# A nanobody against a putative methyltransferase from Lactobacillales

Target, a putative S-adenosylmethionine-dependent methyltransferase (possibly one domain of it): MANLDLQFADKRKYDHVLDIGVGNGATTKYISTHFFCNSIIGIDISEKAIEQAKTKNLENNIRFEKRDIKETQYPSESFELICAFQNHFHWEDLHQSFLEIKRIMSKDGILL

Starting nanobody, numbered sequentially along the chain: EVQLVESGGGLVQAGGSLRLSCVASGIIDSNSMMAWYRQPPGNERDWVATILRSSTKYADSVKGRFTVSRDNAKNTLYLQMNSLEPEDTATYYCWDSSRDIWGQGTLVTVSS

Structure prediction before any mutation:
Amino acid sequence: MANLDLQFADKRKYDHVLDIGVGNGATTKYISTHFFCNSIIGIDISEKAIEQAKTKNLENNIRFEKRDIKETQYPSESFELICAFQNHFHWEDLHQSFLEIKRIMSKDGILL
Amino acid sequence: EVQLVESGGGLVQAGGSLRLSCVASGIIDSNSMMAWYRQPPGNERDWVATILRSSTKYADSVKGRFTVSRDNAKNTLYLQMNSLEPEDTATYYCWDSSRDIWGQGTLVTVSS
Repeated sequence: MANLDLQFADKRKYDHVLDIGVGNGATTKYISTHFFCNSIIGIDISEKAIEQAKTKNLENNIRFEKRDIKETQYPSESFELICAFQNHFHWEDLHQSFLEIKRIMSKDGILL
Repeated sequence: EVQLVESGGGLVQAGGSLRLSCVASGIIDSNSMMAWYRQPPGNERDWVATILRSSTKYADSVKGRFTVSRDNAKNTLYLQMNSLEPEDTATYYCWDSSRDIWGQGTLVTVSS
């Protein structure tokens, strides 16, 4: 499922990529190796998860930051690819999260 | 602990140029997303330009006139502003994503 989605998106070169809900960083690493990504940022609301992800991934083009997808504070239209593979948004948070994703996604961006 | 300090603002005639600097007082991740924002008098803070690794992005209102750049050896973010217009009058702020910190701002006034 996630592999098929990444497969369909891999025809394109992406400058800025966001991975939402990274846990230990495994999915972020997978994205970085299967797409042409100039840079990838993984975010999670759990500081503990972010610290684990940083420890397990030392690649120059991957960064991990503690952020809430409902209010990331990234500039509008920052990301050409946004991935939310392992997120189970709570029903009441979905609207806010989608609005923020839409705001930070570039005009030709893809959500996977 | 780490602080961002902007400088280079001032009064300039329309059509003129200014170069803003933002110096970090400590170590900033060389791969952090950094950005310039501006706050026109009596208005909200607006995004101006972003740099992440080798990639830059600009608000439509400044494309072709402003250039963001970064010197990691000097911990400094720059904004070269050319062909300035009165509507560019604002306090300019720099922002660093990795530490989620803002500078104090530097005022740019463009007179006609």

Every structure and outcome here was a computed prediction, and none was measured at the bench.

## CDR1 and CDR3

Trial 1 changed the binder's serine 32 to arginine and serine 97 to glutamate. Ser32 grazed target Arg63, while Ser97 hydrogen-bonded to target Glu65 and, through its backbone, Arg67. With both replacements, affinity was expected to drop sharply. No reliable complex emerged, perhaps because each new charge faced a like charge.

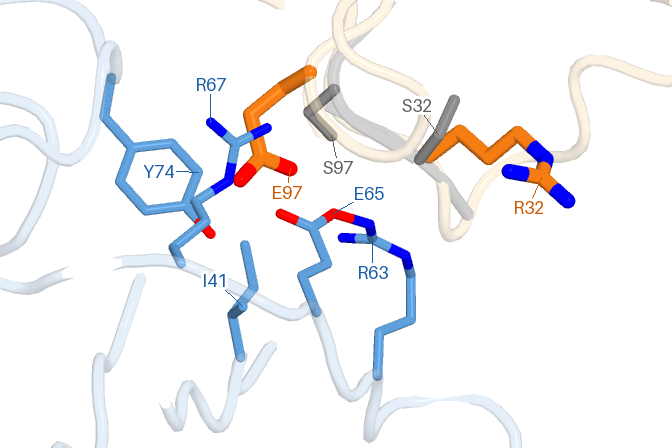
Serine 32 to arginine and serine 97 to glutamate near target Arg63, Glu65 and Arg67, with old side chains gray, new ones orange and target residues blue. Each close-up shows one of several predicted models, with close polar atoms joined by dashes; only those that persist from model to model count as bonds in the text.

Trial 2 paired alanine 35 to tryptophan with serine 97 to lysine. Ala35 brushed target Pro75, and Ser97 bridged target Glu65 and Arg67. Predicted affinity fell steeply, and the binder's placement became uncertain. The indole may have lacked room, or target Arg67 may have repelled the lysine.

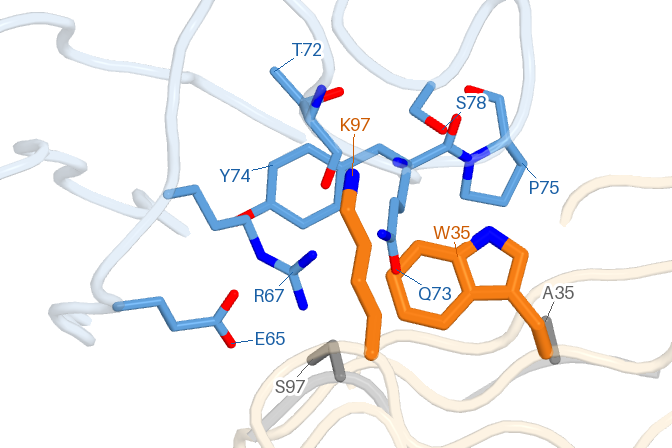
Alanine 35 to tryptophan and serine 97 to lysine, with target Glu65, Arg67 and Pro75.

Trial 3 changed only alanine 35 to leucine, again at the edge of target Pro75. The variant was predicted to be a far weaker binder than the parent, the best design so far. It could not be positioned reliably, suggesting that this site had little space beyond a methyl group.

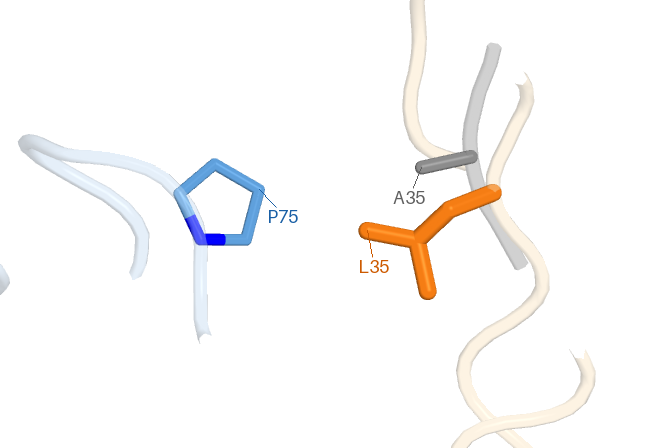
Alanine 35 to leucine beside target Pro75.

## CDR2 and the target's His16

Trial 4 changed lysine 57 to serine. Lys57 lay against target His16 and formed a salt bridge with target Glu80. After this replacement, affinity was expected to decrease greatly. No dependable binding mode remained, probably because short, neutral serine could replace neither the charge nor the reach of lysine.

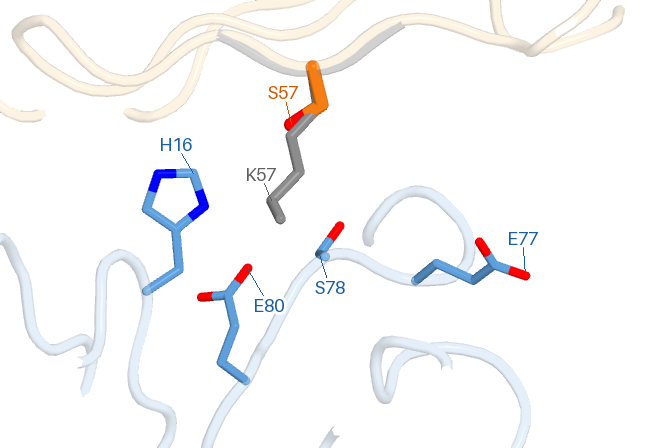
Lysine 57 to serine near target His16 and Glu80.

Trial 5 combined arginine 53 to glycine with lysine 57 to threonine. Arg53 hydrogen-bonded to the target backbone at Asn38 and Asn60 and rested on Ser39 and Asn61; Lys57 met target His16 and Glu80. With these introduced, modelled affinity plunged and the docking was unresolved. Losing Lys57 might have sufficed, judging by trial 4.

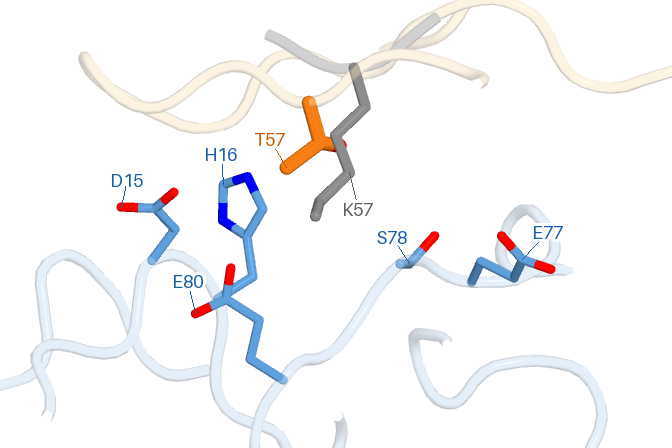
Lysine 57 to threonine near target His16 and Glu80.

Trial 6 took serine 32 to arginine and serine 55 to glycine. Ser32 skimmed target Arg63, and Ser55 hydrogen-bonded to target Asp15 and His16. The variant came out as a much weaker predicted binder, with no trustworthy orientation. Charge repulsion at position 32 or the missing hydroxyl at 55 could have been responsible.

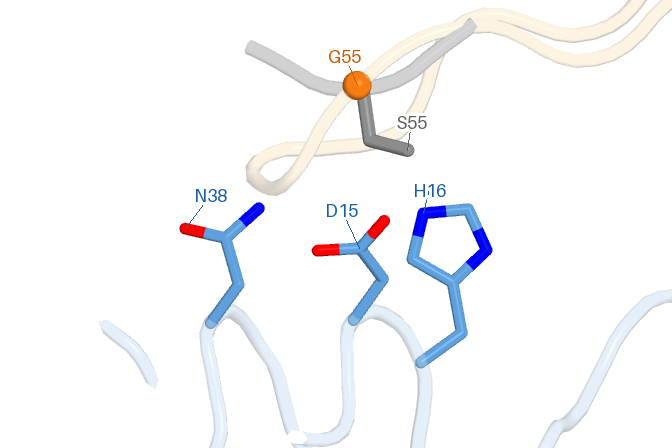
Serine 55 to glycine near target Asp15, His16 and Asn38.

Trial 7 changed leucine 52 to lysine, where the leucine nestled against target His16 and Ser39. Affinity was expected to suffer badly. The complex was poorly defined, plausibly because a positive charge had entered a close-fitting site near target Ile41 and Arg63.

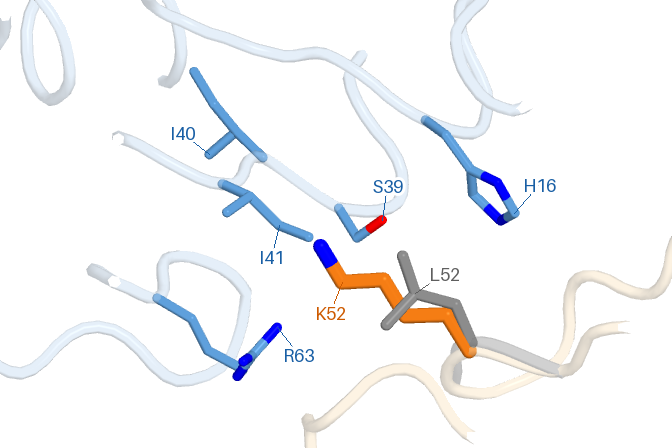
Leucine 52 to lysine among target His16, Ser39, Ile41 and Arg63.

Trial 8 joined leucine 52 to alanine with lysine 57 to threonine. Both old residues touched target His16, with Leu52 also reaching Ser39 and Lys57 reaching Glu80. Computed affinity fell heavily, and no convincing arrangement was found. Shortening both probably removed too much contact, though their separate effects were unknown.

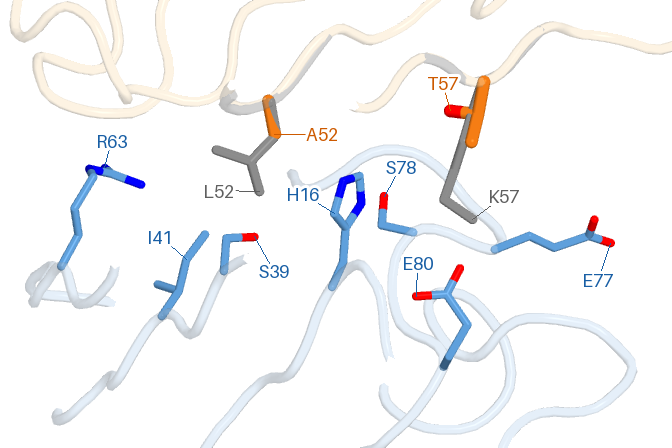
Leucine 52 to alanine and lysine 57 to threonine, with target His16, Ser39 and Glu80.

## Around the target's Pro75 and Ser39

Trial 9 changed threonine 50 to isoleucine and arginine 53 to leucine. Thr50 only just reached target Pro75, while Arg53 bonded to the target backbone at Asn38 and Asn60. The variant was predicted to be the stronger binder and became the parent.

Ile50 now sat against target Pro75, and Leu53 kept contact with target Ser39 and Asn61 without the arginine's hydrogen bonds. Binder Trp47 gained a hydrogen bond to target Ser76 and binder Asp100 a salt bridge to target Arg67, although binder Met33 left target Tyr74. A nonpolar side chain plausibly suited the proline ring better than threonine, but neither replacement was tested alone.

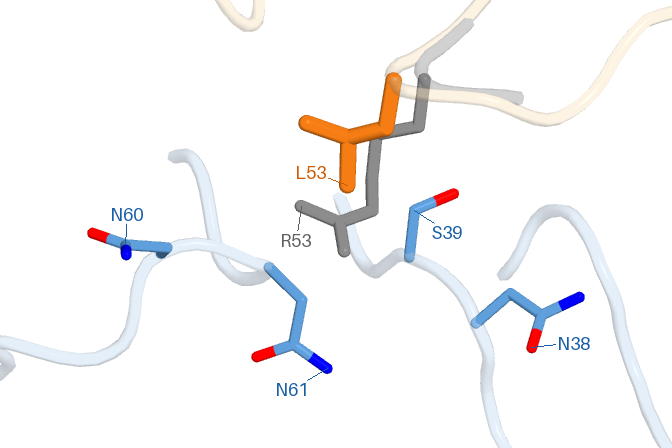
Arginine 53 to leucine beside target Asn38, Ser39, Asn60 and Asn61.

Trial 10 changed serine 54 to aspartate and serine 97 to aspartate. Ser54 had no lasting target contact, whereas Ser97 bonded to target Glu65 and Arg67. With this pair, affinity was expected to decline severely, and the binder found no settled position. Charges of either sign at 97 had now accompanied large predicted losses, always alongside another replacement. A hydroxyl, able to donate and accept hydrogen bonds, may have best suited these oppositely charged neighbors.

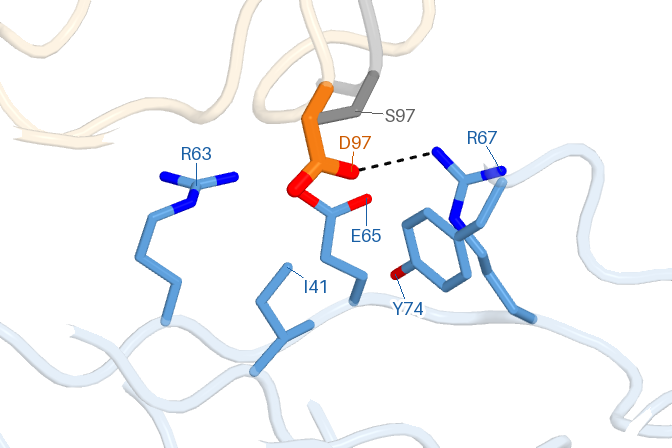
Serine 97 to aspartate near target Glu65 and Arg67.

Trial 11 combined methionine 33 to tyrosine with leucine 52 to isoleucine. Met33 contacted target Pro75 and Phe79, and Leu52 covered target His16, Ser39 and Ile41. With both introduced, predicted affinity fell a long way.

Tyr33 added target Ile41, Tyr74 and Ser78, hydrogen-bonding to the last. However, Ile52 retained only target His16, and binder Asp100 lost its salt bridge to target Arg67. The rigid ring or the differently branched isoleucine may have disturbed the fit.

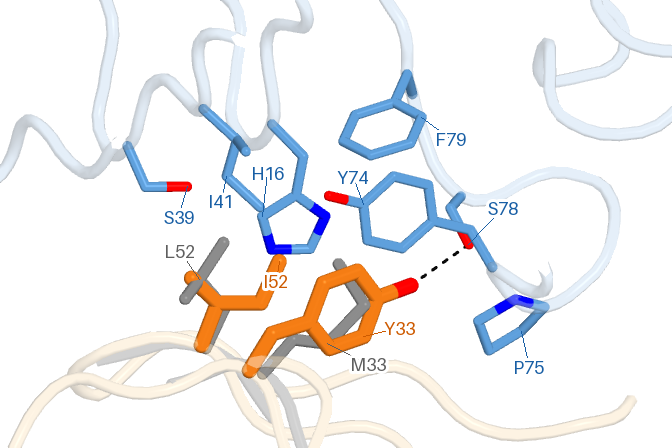
Methionine 33 to tyrosine and leucine 52 to isoleucine, with target His16, Ile41, Pro75, Ser78 and Phe79.

Trial 12 took isoleucine 50 to leucine and leucine 52 to phenylalanine. The old residues rested on target Pro75 and on target His16, Ser39 and Ile41, respectively. Relative to the parent, this was the weaker predicted binder. Both sites kept their partners, Phe52 added target Arg63, and new contacts formed with target Asp15 and Gln73. The contacts did not explain the decline.

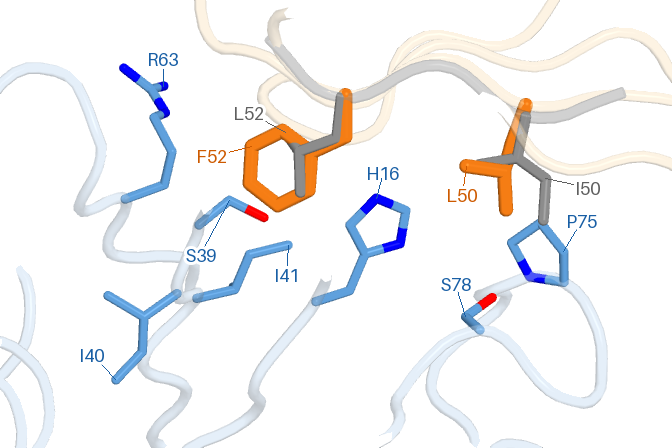
Isoleucine 50 to leucine and leucine 52 to phenylalanine, with target His16, Ser39, Arg63 and Pro75.

Trial 13 changed only leucine 52 to tryptophan, over target His16, Ser39 and Ile41. Affinity was expected to stay about the same, so the parent was kept. Trp52 additionally reached target Ile40, and binder Ser55 hydrogen-bonded to target Asp15. The site apparently accommodated a large ring here without benefiting from it.

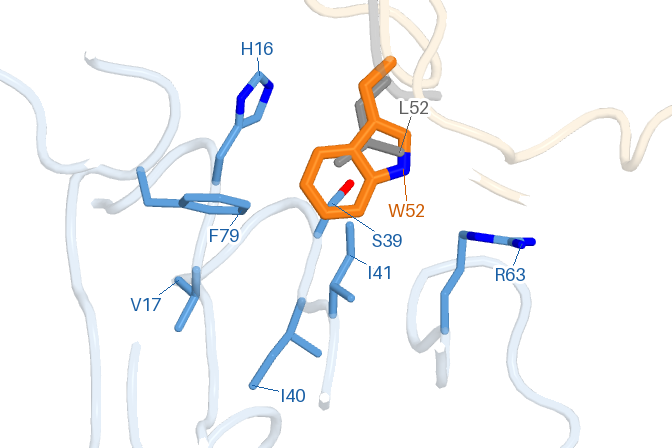
Leucine 52 to tryptophan against target His16, Ser39, Ile40 and Ile41.

## The base of CDR3 and the neighboring loops

Trial 14 changed tryptophan 95 to histidine. Trp95 lay against target Tyr74 and Pro75. With histidine introduced, modelled affinity rose, and the variant became the parent.

His95 itself merely grazed target Gln73. Binder Met33 regained target Tyr74, and binder Ile50 reached target His16 and Ser78, while hydrogen bonds from binder Asn31, Trp47 and Ser97 were lost. The smaller ring may have let the binder settle differently, though the contacts gave no clear explanation.

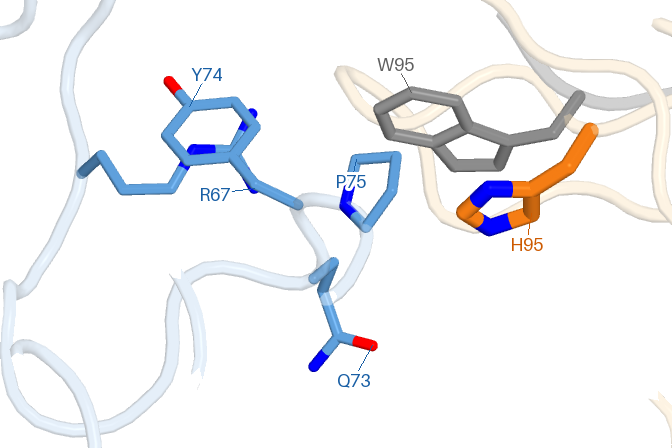
Tryptophan 95 to histidine near target Gln73, Tyr74 and Pro75.

Trial 15 repeated leucine 52 to tryptophan in the new parent, where Leu52 had its earlier contacts plus a backbone hydrogen bond to target Ser39. The variant was predicted to be the weaker binder. Trp52 again reached target Ile40, but the backbone bond disappeared and binder Ile50 lost target His16 and Ser78. Despite some gains elsewhere, the indole seemed to undo the closer CDR2 fit, so its effect depended on the parent.

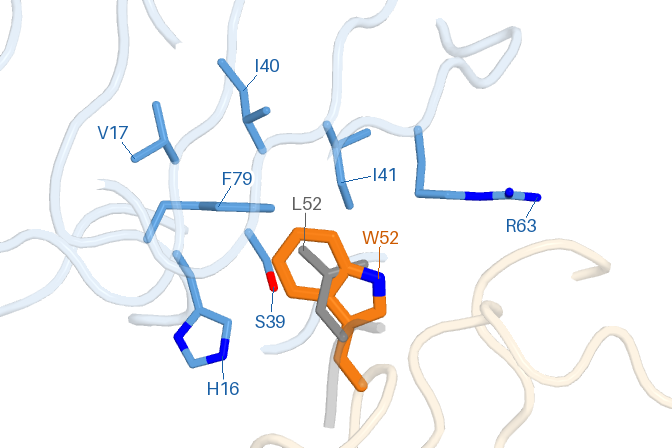
Leucine 52 to tryptophan among target His16, Ser39, Ile40 and Ile41.

Trial 16 paired serine 32 to glycine with histidine 95 to tryptophan. The old residues made only glancing contact with target Arg63 and Gln73, respectively. With these replacements, affinity was expected to increase, and both were carried forward.

Gly32 had no persistent target contact, while Trp95 returned to target Tyr74 and Pro75. Binder Asn31 gained target Arg63, Tyr37 gained Pro75 and Trp47 regained Ser76, as some Met33, Ile50 and Leu52 contacts lapsed. This design differed from that of trial 9 only by Gly32, which pointed to glycine as helpful, perhaps by letting CDR1 relax.

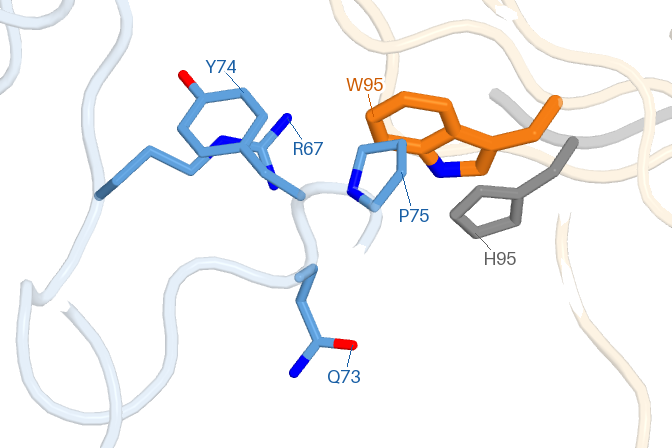
Histidine 95 to tryptophan beside target Gln73, Tyr74 and Pro75.

Trial 17 changed leucine 53 to phenylalanine. In this parent, Leu53 contacted only target Asn61. With the ring introduced, computed affinity fell. Phe53 spread over target Ser39 and the stretch from Asn60 to Arg63, so lost contact was not the explanation. Covering polar groups without bonding to them may have carried a cost.

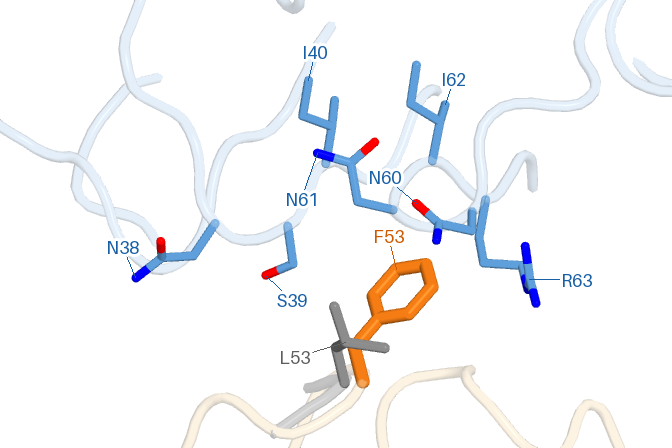
Leucine 53 to phenylalanine near target Ser39, Asn60, Asn61, Ile62 and Arg63.

Trial 18 combined methionine 33 to tryptophan with leucine 53 to arginine. Met33 fitted among target Ile41, Pro75 and Phe79, and Leu53 met target Asn61. The variant was a far weaker predicted binder and could not be docked with confidence. Since the starting design had accommodated Arg53, crowding by Trp33 was the likelier cause, though it was not isolated.

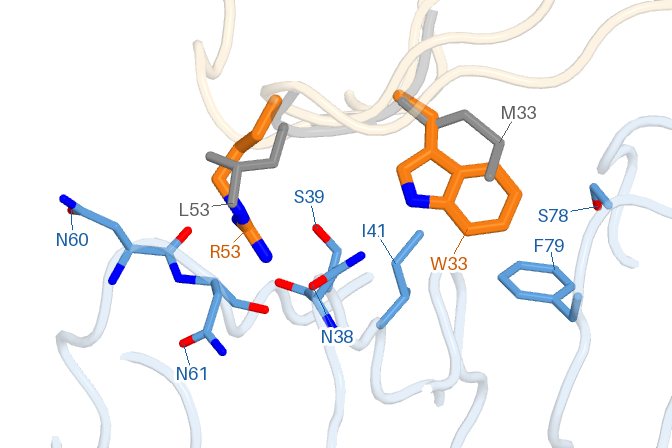
Methionine 33 to tryptophan and leucine 53 to arginine, with target Ile41, Asn61 and Phe79.

Trial 19 changed alanine 35 to aspartate, on the fringe of target Pro75. Affinity was expected to decrease drastically, and no credible complex formed. Like leucine and tryptophan, aspartate probably exceeded the available space, with the added cost of burying a charge.

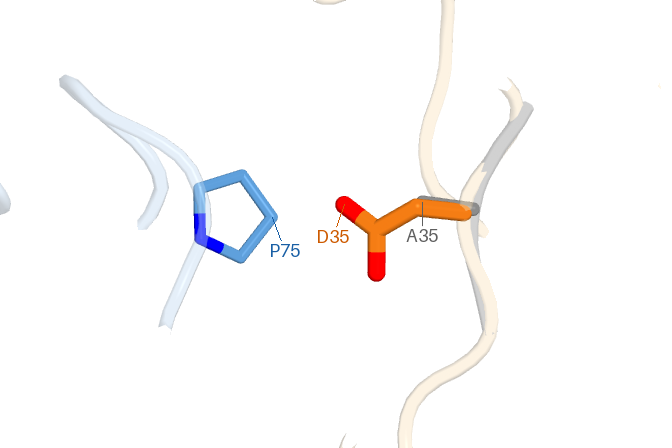
Alanine 35 to aspartate beside target Pro75.

## What the predictions favored

The best design came from trial 16 and carried serine 32 to glycine, threonine 50 to isoleucine and arginine 53 to leucine. It was predicted to bind far better than the start, with a confidently modelled interface.

Final nanobody: EVQLVESGGGLVQAGGSLRLSCVASGIIDSNGMMAWYRQPPGNERDWVAIILLSSTKYADSVKGRFTVSRDNAKNTLYLQMNSLEPEDTATYYCWDSSRDIWGQGTLVTVSS

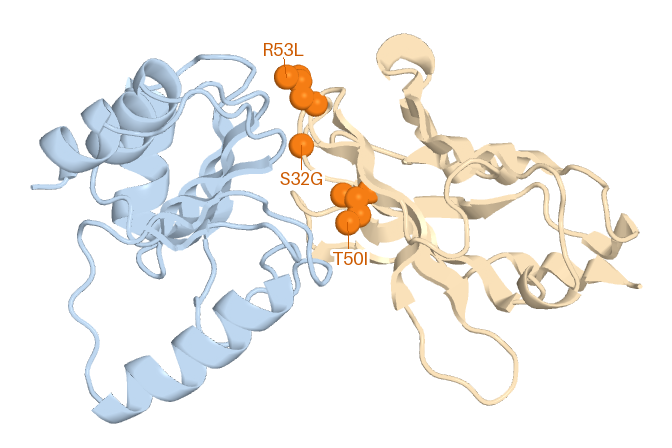
The final complex, with the target pale blue, the binder pale orange and side chains differing from the start as orange spheres.

The predictions favored a nonpolar cluster around target Pro75, supplied by binder Met33, Tyr37, Trp47, Ile50 and Trp95, although histidine also served at 95. Medium-sized aliphatic side chains suited CDR2, with Leu52 over target His16, Ser39 and Ile41, and Leu53 against target Asn61. Small residues were preferred at binder positions 32 and 35.

Polar contacts surrounded this core. Binder Ser55 met target His16, and Ser97 met Glu65 and Arg67, while binder Asp29, Asp60 and Asp100 paired with target Arg63, Lys107 and Arg67, respectively. Lys57 appeared worth keeping, although it was not among the final contacts.

The predictions argued against enlarging Ala35, shortening Lys57, placing lysine at 52 or putting phenylalanine at 53, and rings at 52 brought no gain. Arginine at 32, rings at 33 and charges at 97 also looked unfavorable, but were tested only in pairs. Touching more of the target did not by itself improve predicted binding.